Edits to a minibinder against a bacterial group-specific protein

Target, a group-specific protein from Bacteria: MDIYHIKTIKEWNMIETLKKQIEDSYYWDARVKALDCNYFGDEVKLVYEDNDEEIIYQFEGCYKIKIEHSIECPKDTPSKELRVTQIPYFMQDVEVNEVILGDKRYLEFKINMYPIELYIVCSKFTIC

Starting binder: HNKFPAIIINIWYAMSLLRQAAKTAGGERKKKILKAIELLDEAEDILMELNKETRKEFKAEWRKENQ

The two are predicted to dock like this:
């Protein structure tokens, strides 16, 4: 195995490990509790409910954030006025890929939190 | 297979439309609209519990298959 193969295998194993950590968090259909952008979008915190616990996805060094909120009818009640049990966002899908921009590597996330679609490119991701 | 998230969001949309209708309604009509919203809100709470229970069952089964 030459040096190119070693590098590729290491990169693939890191992404596969991250995908497994995300799957092990068992996010499917979990009610989203919070989506916070801090430091002008440099850090993003996504919180969802797992039974009586909170699971936190932490994104750091964010170079791109896109939040697409598509509601089919006019929203009459601001989200800040909803009871916690009325918050209608659910974790549906989490995709992660490695992307190379120039000569640097980043993590690309596509997250469906029906009816929000979230796109994040960042340098670091952790699950708490 | 878990349909509860989609059902809950559709109820939320219906309640949003009802709230908008209530703003221009008066008297007995407004009271009927507000009552409909109350009933849907109670149903939503039940559906949230069902979703929580469904997730718990699916998560337990998933962990057995992936252990």
């Amino acid at each position: 195995m030459d040096i190119y193969h070693i590098k590729t295998i290491k990169e693939w194993n890191m992404i596969e490990t991250l995908k497994k950590q995300i799957e092990d968090s068992y996010y499917w259909d979990a009610r989203v509790k919070a989506l916070d952008c801090n430091y002008f979008g440099d850090e993003v915190k996504l919180v969802y409910e797992d039974n009586d616990e909170e699971i936190i996805y932490q994104f750091e060094g964010c170079y791109k954030i896109k939040i697409e909120h598509s509601i089919e009818c006019p929203k009459d009640t601001p989200s800040k006025e909803l009871r916690v049990t009325q918050i209608p966002y659910f974790m549906q899908d989490v995709e992660v890929n490695e992307v190379i921009l120039g000569d640097k590597r980043y993590l690309e996330f596509k997250i469906n939190m029906y009816p929000i679609e979230l796109y994040i490119v960042c340098s670091k991701f952790t699950i708490c | 297979h878990n349909k509860f998230p989609a059902i809950i969001i559709n109820i939320w949309y219906a309640m949003s439309l009802l709230r908008q209708a209530a703003k221009t309604a008066g008297g007995e009509r407004k009271k009927k609209i507000l009552k409909a919203i109350e009933l849907l809100d109670e149903a939503e709470d039940i559906l949230m519990e069902l979703n929580k229970e469904t997730r718990k069952e699916f998560k337990a089964e998933w962990r057995k298959e992936n252990q």

All structures and changes in binding were computational predictions, and none was checked by measurement.

1. Glu44Asn changed a residue in the binder's second helix that grazed target Thr85 and Gln86. With this edit, the predicted hold on the target was about the same. Asn44 only brushed Thr85, suggesting that neither polar side chain contributed much. The starting design remained the reference, the best so far.

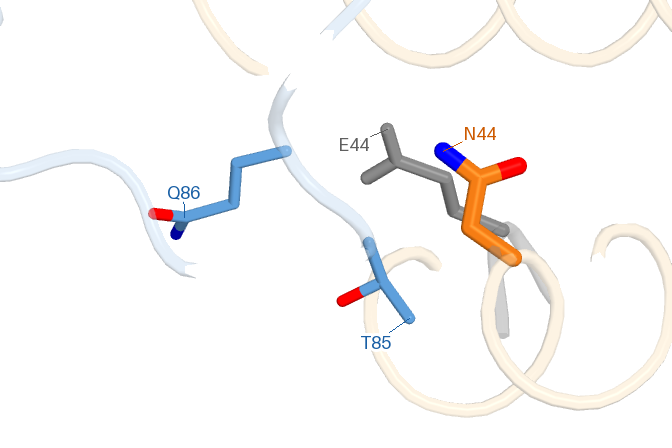
Glu44Asn beside target Thr85 and Gln86, with the old side chain gray, the new one orange and target residues blue. Only one of the repeated predictions is pictured each time, with dashes for its possible hydrogen bonds; only those that persist from model to model count as bonds in the text.

2. Glu44Met replaced the same lightly engaged glutamate. It seemed to help modelled binding, and this candidate became the reference. Met44 packed against target Gln86, which also gained hydrogen bonds from binder Asp41 and Asp45. A flexible, nonpolar side chain probably covered this surface better.

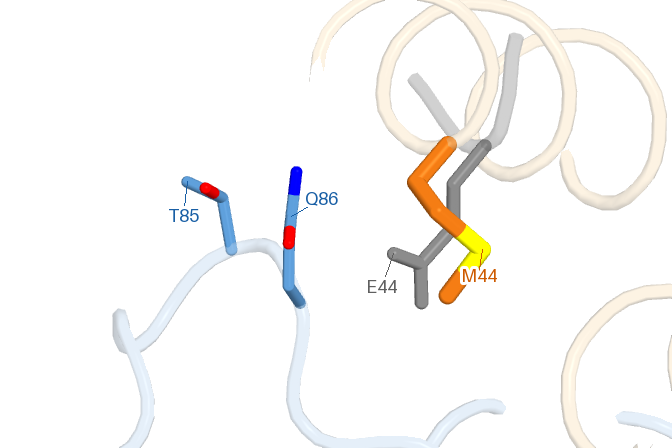
Glu44Met beside target Thr85 and Gln86.

3. Met48Lys altered a second-helix residue resting on target Arg31, Gln86 and Phe90. When it was introduced, the computed verdict for binding was impairment. The pose shifted, and of those partners Lys48 kept only Arg31. Repulsion between the positive charges and lost packing were the likely causes.

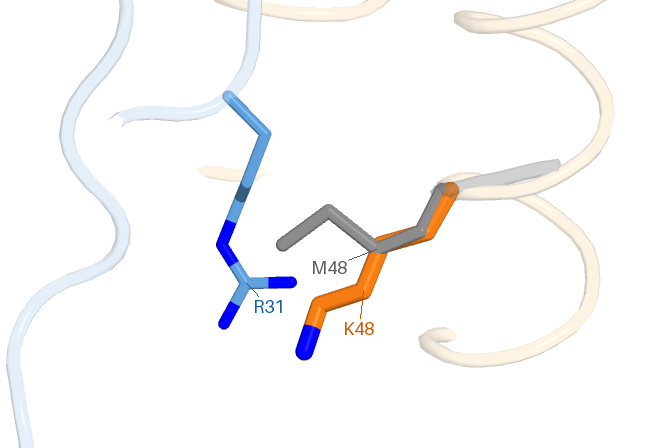
Met48Lys near target Arg31, with the old binder laid onto the new pose.

4. Pro5Leu and Met44Asp changed a first-helix proline lying against target Asp29 and Phe90, and the methionine on target Gln86. Under this variant, the predicted interaction was strongly disfavoured. The binder could not be placed reliably, so no contacts were available to explain the result or separate the edits.

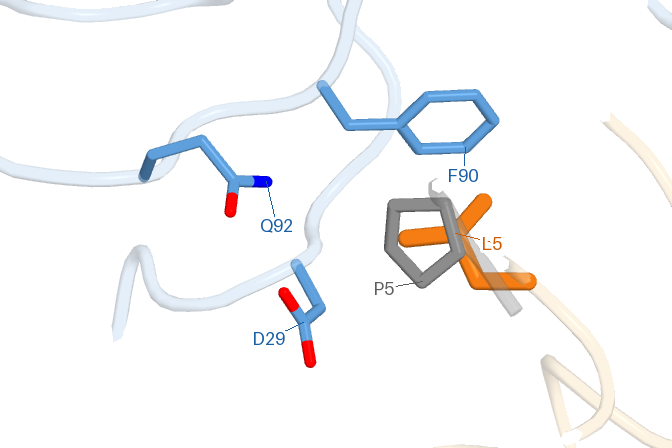
Pro5Leu with target Asp29, Phe90 and Gln92.

5. Ile8Lys replaced a first-helix residue touching target Pro88 and Phe90. With it, the binder's modelled hold loosened. Lys8 kept Phe90 and hydrogen-bonded to the backbone of target Thr85, but left Pro88. A charge was probably costly beside this nonpolar patch.

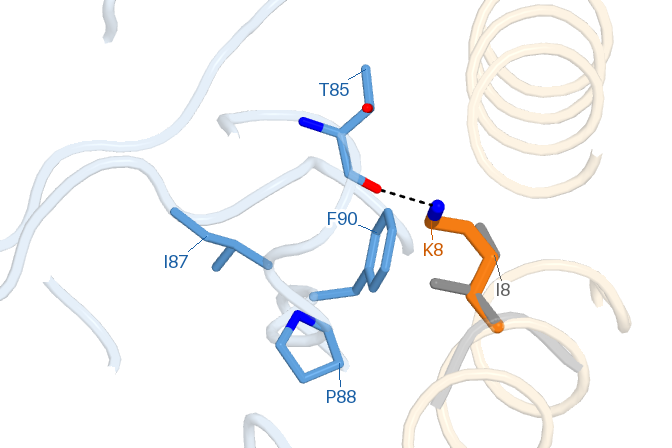
Ile8Lys among target Thr85, Pro88 and Phe90.

6. Ile9Val shortened a first-helix residue on target Tyr114, while Phe58Asp replaced a second-helix ring that skimmed target Tyr26. The pair appeared to help predicted binding and entered the reference. Val9 met target Phe90, Tyr114 and Pro115, whereas Asp58 lay near the like-charged target Asp29. A better fit of valine may have outweighed that repulsion, although neither edit was tested alone.

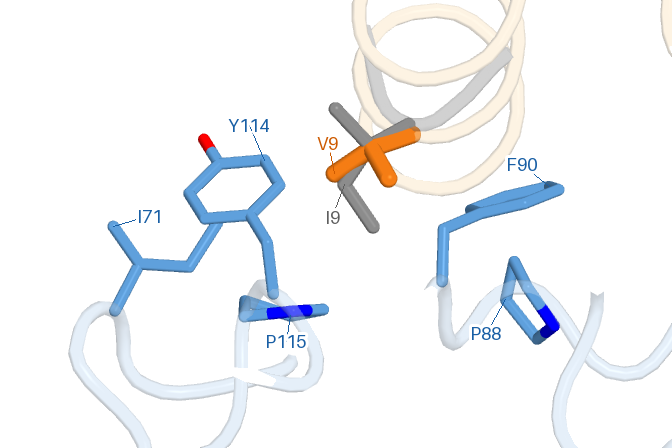
Ile9Val among target Phe90, Tyr114 and Pro115.

7. Tyr13Phe changed a first-helix ring on target Ile71 and Pro74, and Asp45Asn neutralised a second-helix residue bonded to target Arg83 and Gln86. The computed verdict for binding was essentially no change, and the reference stood. Phe13 lay against target Cys73 and Pro115. Asn45 kept the Gln86 hydrogen bond without the Arg83 salt bridge, suggesting that this bridge was dispensable.

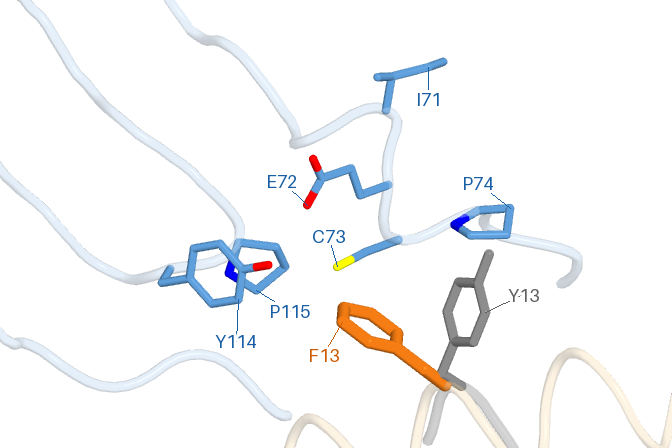
Tyr13Phe among target Ile71, Cys73, Pro74 and Pro115.

8. Ser16Arg enlarged a first-helix residue against target Pro74, and Lys56Arg changed a second-helix residue scarcely reaching target Asn51. In this candidate, the modelled interaction was disfavoured. Arg16 met target Cys73, Arg56 stayed peripheral, and binder Trp12 lost contact with target Cys73 and Thr77. Bulk at position 16 may have crowded that target loop.

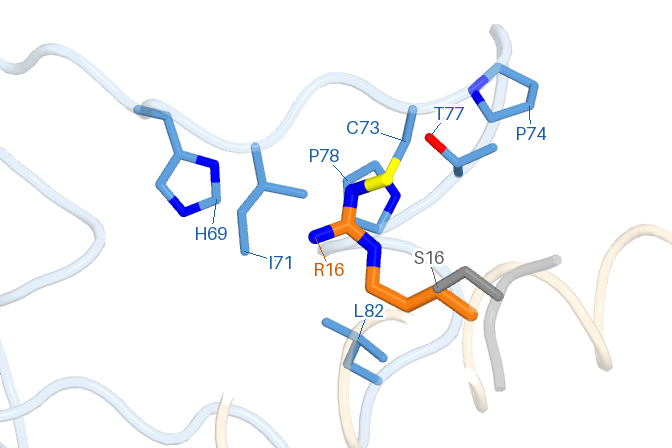
Ser16Arg near target Cys73, Pro74 and Thr77.

9. Asn51Met and Lys59Val both lay in the second helix, where Asn51 hydrogen-bonded to the backbone of target Asp29, and Lys59 touched target Tyr26 and paired with target Asp50. With these edits, the predicted hold weakened. Met51 packed against target Asp29 and Phe90, and Val59 kept Tyr26. Nonpolar contact apparently could not replace the hydrogen bond and salt bridge together.

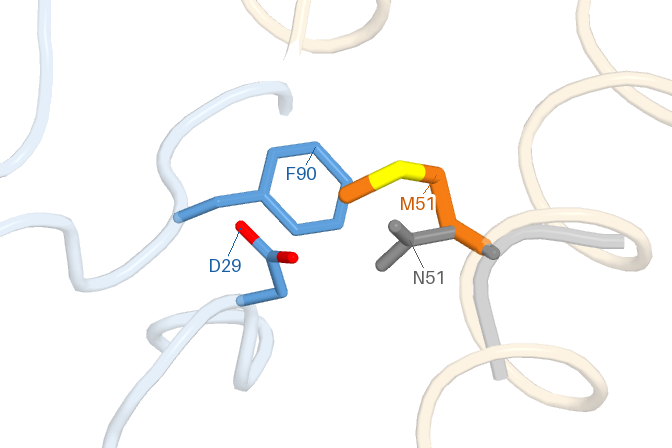
Asn51Met beside target Asp29 and Phe90.

10. Ala6Lys in the first helix and Leu47Ala in the second changed residues without persistent target contacts. Together they seemed to help computed binding and joined the reference. Lys6 merely grazed target Tyr114, and Ala47 remained unengaged. Binder Ile8 gained packing against target Pro88, but the contacts did not clearly explain the result.

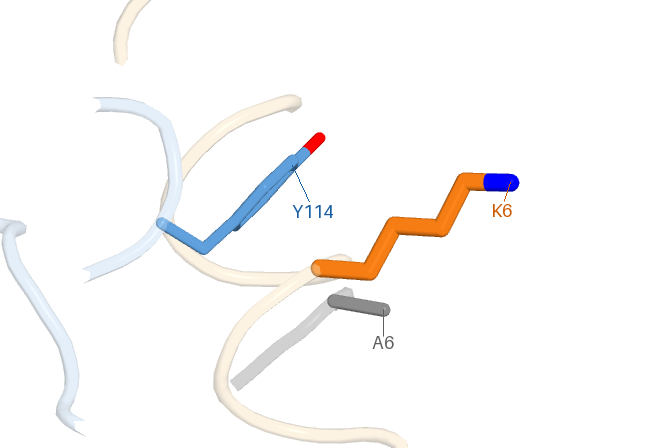
Ala6Lys near target Tyr114.

11. Asp41Arg reversed the charge of a second-helix residue that formed a salt bridge with target Arg83 and hydrogen bonds with target Gln86. Once it was introduced, the predicted verdict for binding was impairment. Arg41 retained hydrogen bonding to Gln86, but could not pair with the positive Arg83, which probably accounted for the loss.

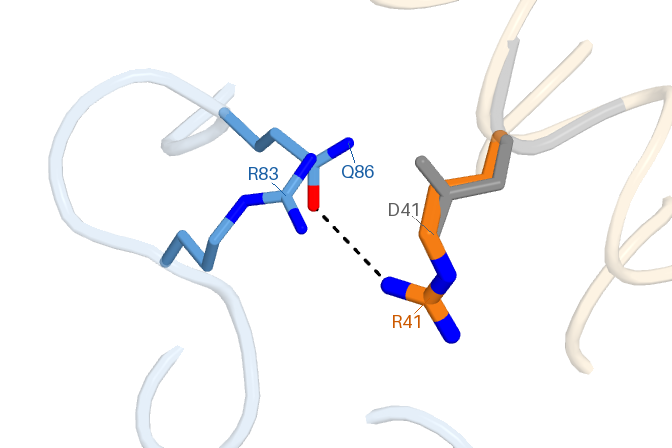
Asp41Arg beside target Arg83 and Gln86.

12. Asp45Gln changed another partner of target Arg83 and Gln86. It came with Arg55His, at a second-helix residue that packed against target Tyr26, Asp29 and Ala30, hydrogen-bonded to the target backbone at Tyr26 and Trp28, and paired with target Asp50. Under this variant, the computed interaction was disfavoured. Gln45 turned to target Thr85, while His55 lost the salt bridge, the Asp29 contact and the Tyr26 hydrogen bond. Histidine's shorter reach was a plausible cause, although binder Trp12 also lost contacts.

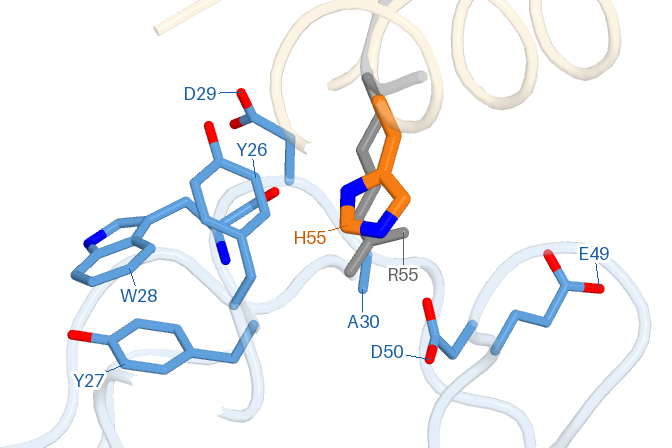
Arg55His among target Tyr26, Trp28, Ala30 and Asp50.

13. Pro5Ala removed the ring on target Asp29 and Phe90, and Lys59Asn shortened the partner of target Tyr26 and Asp50. With both, the modelled hold loosened. Ala5 kept only Phe90 and Asn59 only Tyr26. Either the reduced packing or the missing salt bridge could have been responsible.

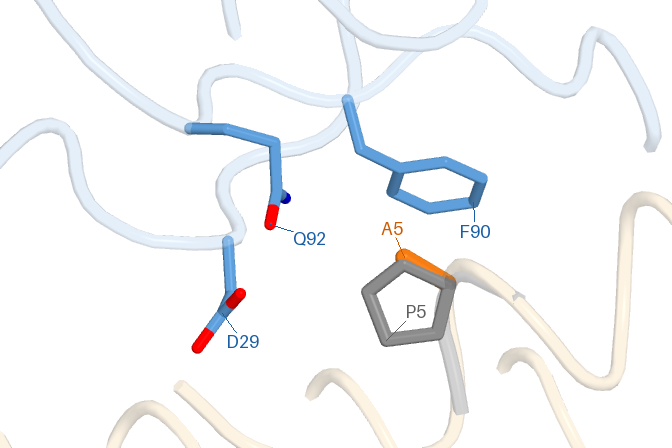
Pro5Ala with target Asp29, Phe90 and Gln92.

14. Ile8Ser and Lys23His changed first-helix residues that respectively touched target Pro88 and Phe90 and paired with target Asp76. They seemed to matter little for predicted binding and were not kept. Ser8 still met Phe90, while His23 hardly reached Asp76. Binder Gln20 gained a hydrogen bond to that aspartate, perhaps compensating.

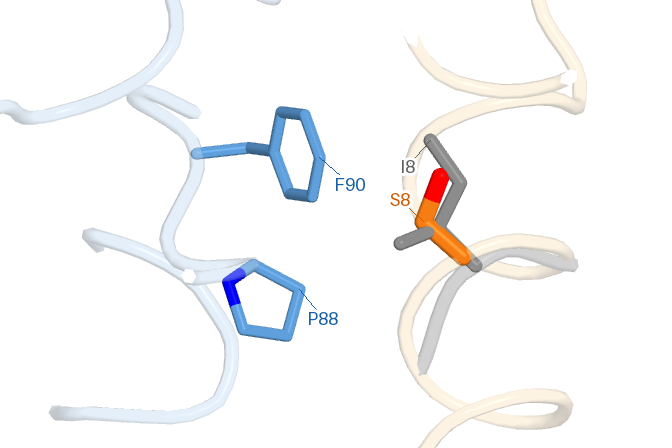
Ile8Ser beside target Pro88 and Phe90.

15. Pro5Val replaced the proline on target Asp29 and Phe90, and Arg55Met replaced the arginine linking target Asp50 with the target's Tyr26 to Ala30 loop. The modelled verdict for binding was impairment. Val5 kept both partners, whereas Met55 retained only packing against Tyr26 and Ala30. Lost polar bonds were a likely cause, though the edits were not separated.

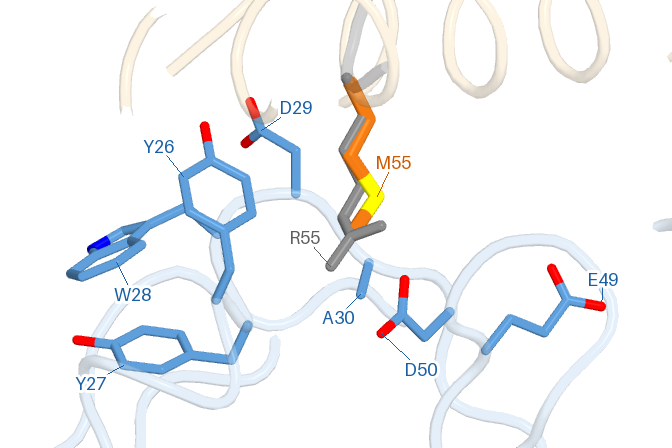
Arg55Met among target Tyr26, Trp28, Ala30 and Asp50.

16. Tyr13Ile replaced the ring then resting on target Pro74, and Gln20Ser shortened a first-helix residue in faint contact with target Asp76. Under this variant, the predicted interaction was favoured, and it became the reference. Ile13 packed against target Ile71, Ser20 stayed marginal, and binder Ser16 gained a hydrogen bond to the backbone of target Lys75. The smaller side chains may have let the helix settle against this loop.

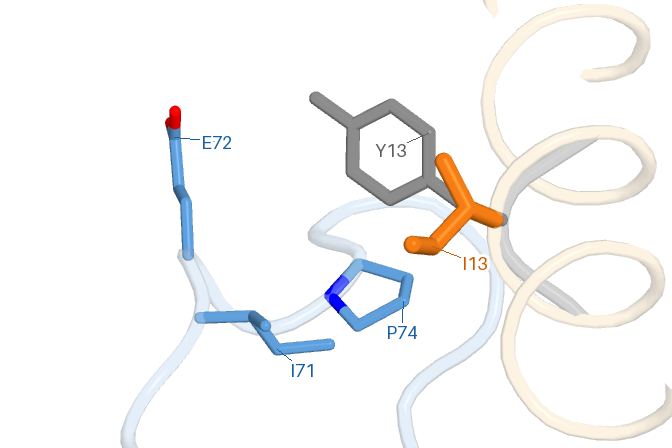
Tyr13Ile near target Ile71, Glu72 and Pro74.

17. Ile13Leu changed the residue on target Ile71, and Arg55Asn shortened the arginine bonded to target Tyr26, Trp28 and Asp50. With them, the computed hold slackened. Leu13 touched target Ile71 and Pro74, but Asn55 engaged only target Asp29, through packing and a backbone hydrogen bond. Asparagine probably lacked the necessary length and charge, although leucine may have contributed.

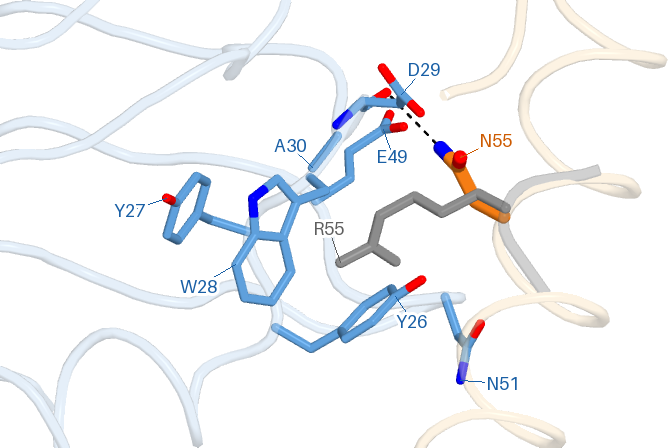
Arg55Asn among target Tyr26, Trp28 and Asp29.

18. Pro5Thr alone replaced the proline against target Asp29 and Phe90. It seemed to hurt predicted binding. Thr5 kept both partners and binder His1 gained a hydrogen bond to target Gln92, so the contacts did not explain the decline. Proline's rigid ring may have helped shape the start of the helix.

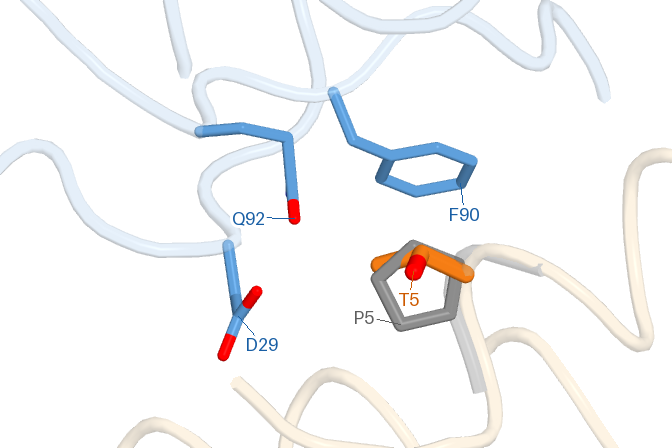
Pro5Thr with target Asp29, Phe90 and Gln92.

Candidate 16 was the best overall, carrying Ala6Lys, Ile9Val, Tyr13Ile, Gln20Ser, Glu44Met, Leu47Ala and Phe58Asp. Its interface was modelled with confidence, and its predicted binding was far better than that of the starting design.

Final binder: HNKFPKIIVNIWIAMSLLRSAAKTAGGERKKKILKAIELLDEAMDIAMELNKETRKEDKAEWRKENQ

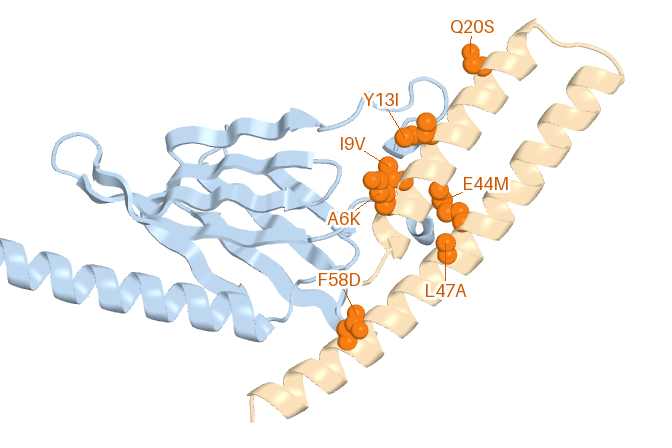
The final complex, with the target pale blue, the binder pale orange and side chains that differ from the start as orange spheres.

Against this target, the predictions favoured nonpolar packing flanked by matched charges. Binder Pro5, Ile8 and Met48 covered target Phe90, with Met44 on target Gln86. Compact, branched Val9 and Ile13, each introduced alongside another edit, met target Tyr114 and Ile71 respectively. Binder Trp12, never varied, and the small Ser16 fitted the target loop around Pro74. The preferred charges were an acid at binder position 41 facing target Arg83, and the long, basic Arg55 and Lys59 facing target Asp50, with Arg55 also bonding to the target backbone. The salt bridges from binder positions 23 and 45 appeared less important.

On the binder, the predictions argued against replacing Pro5 or placing a positive charge at position 8, 41 or 48. On the weaker evidence of paired edits, they also disfavoured bulk at position 16 and the loss of polar bonds from positions 51, 55 and 59.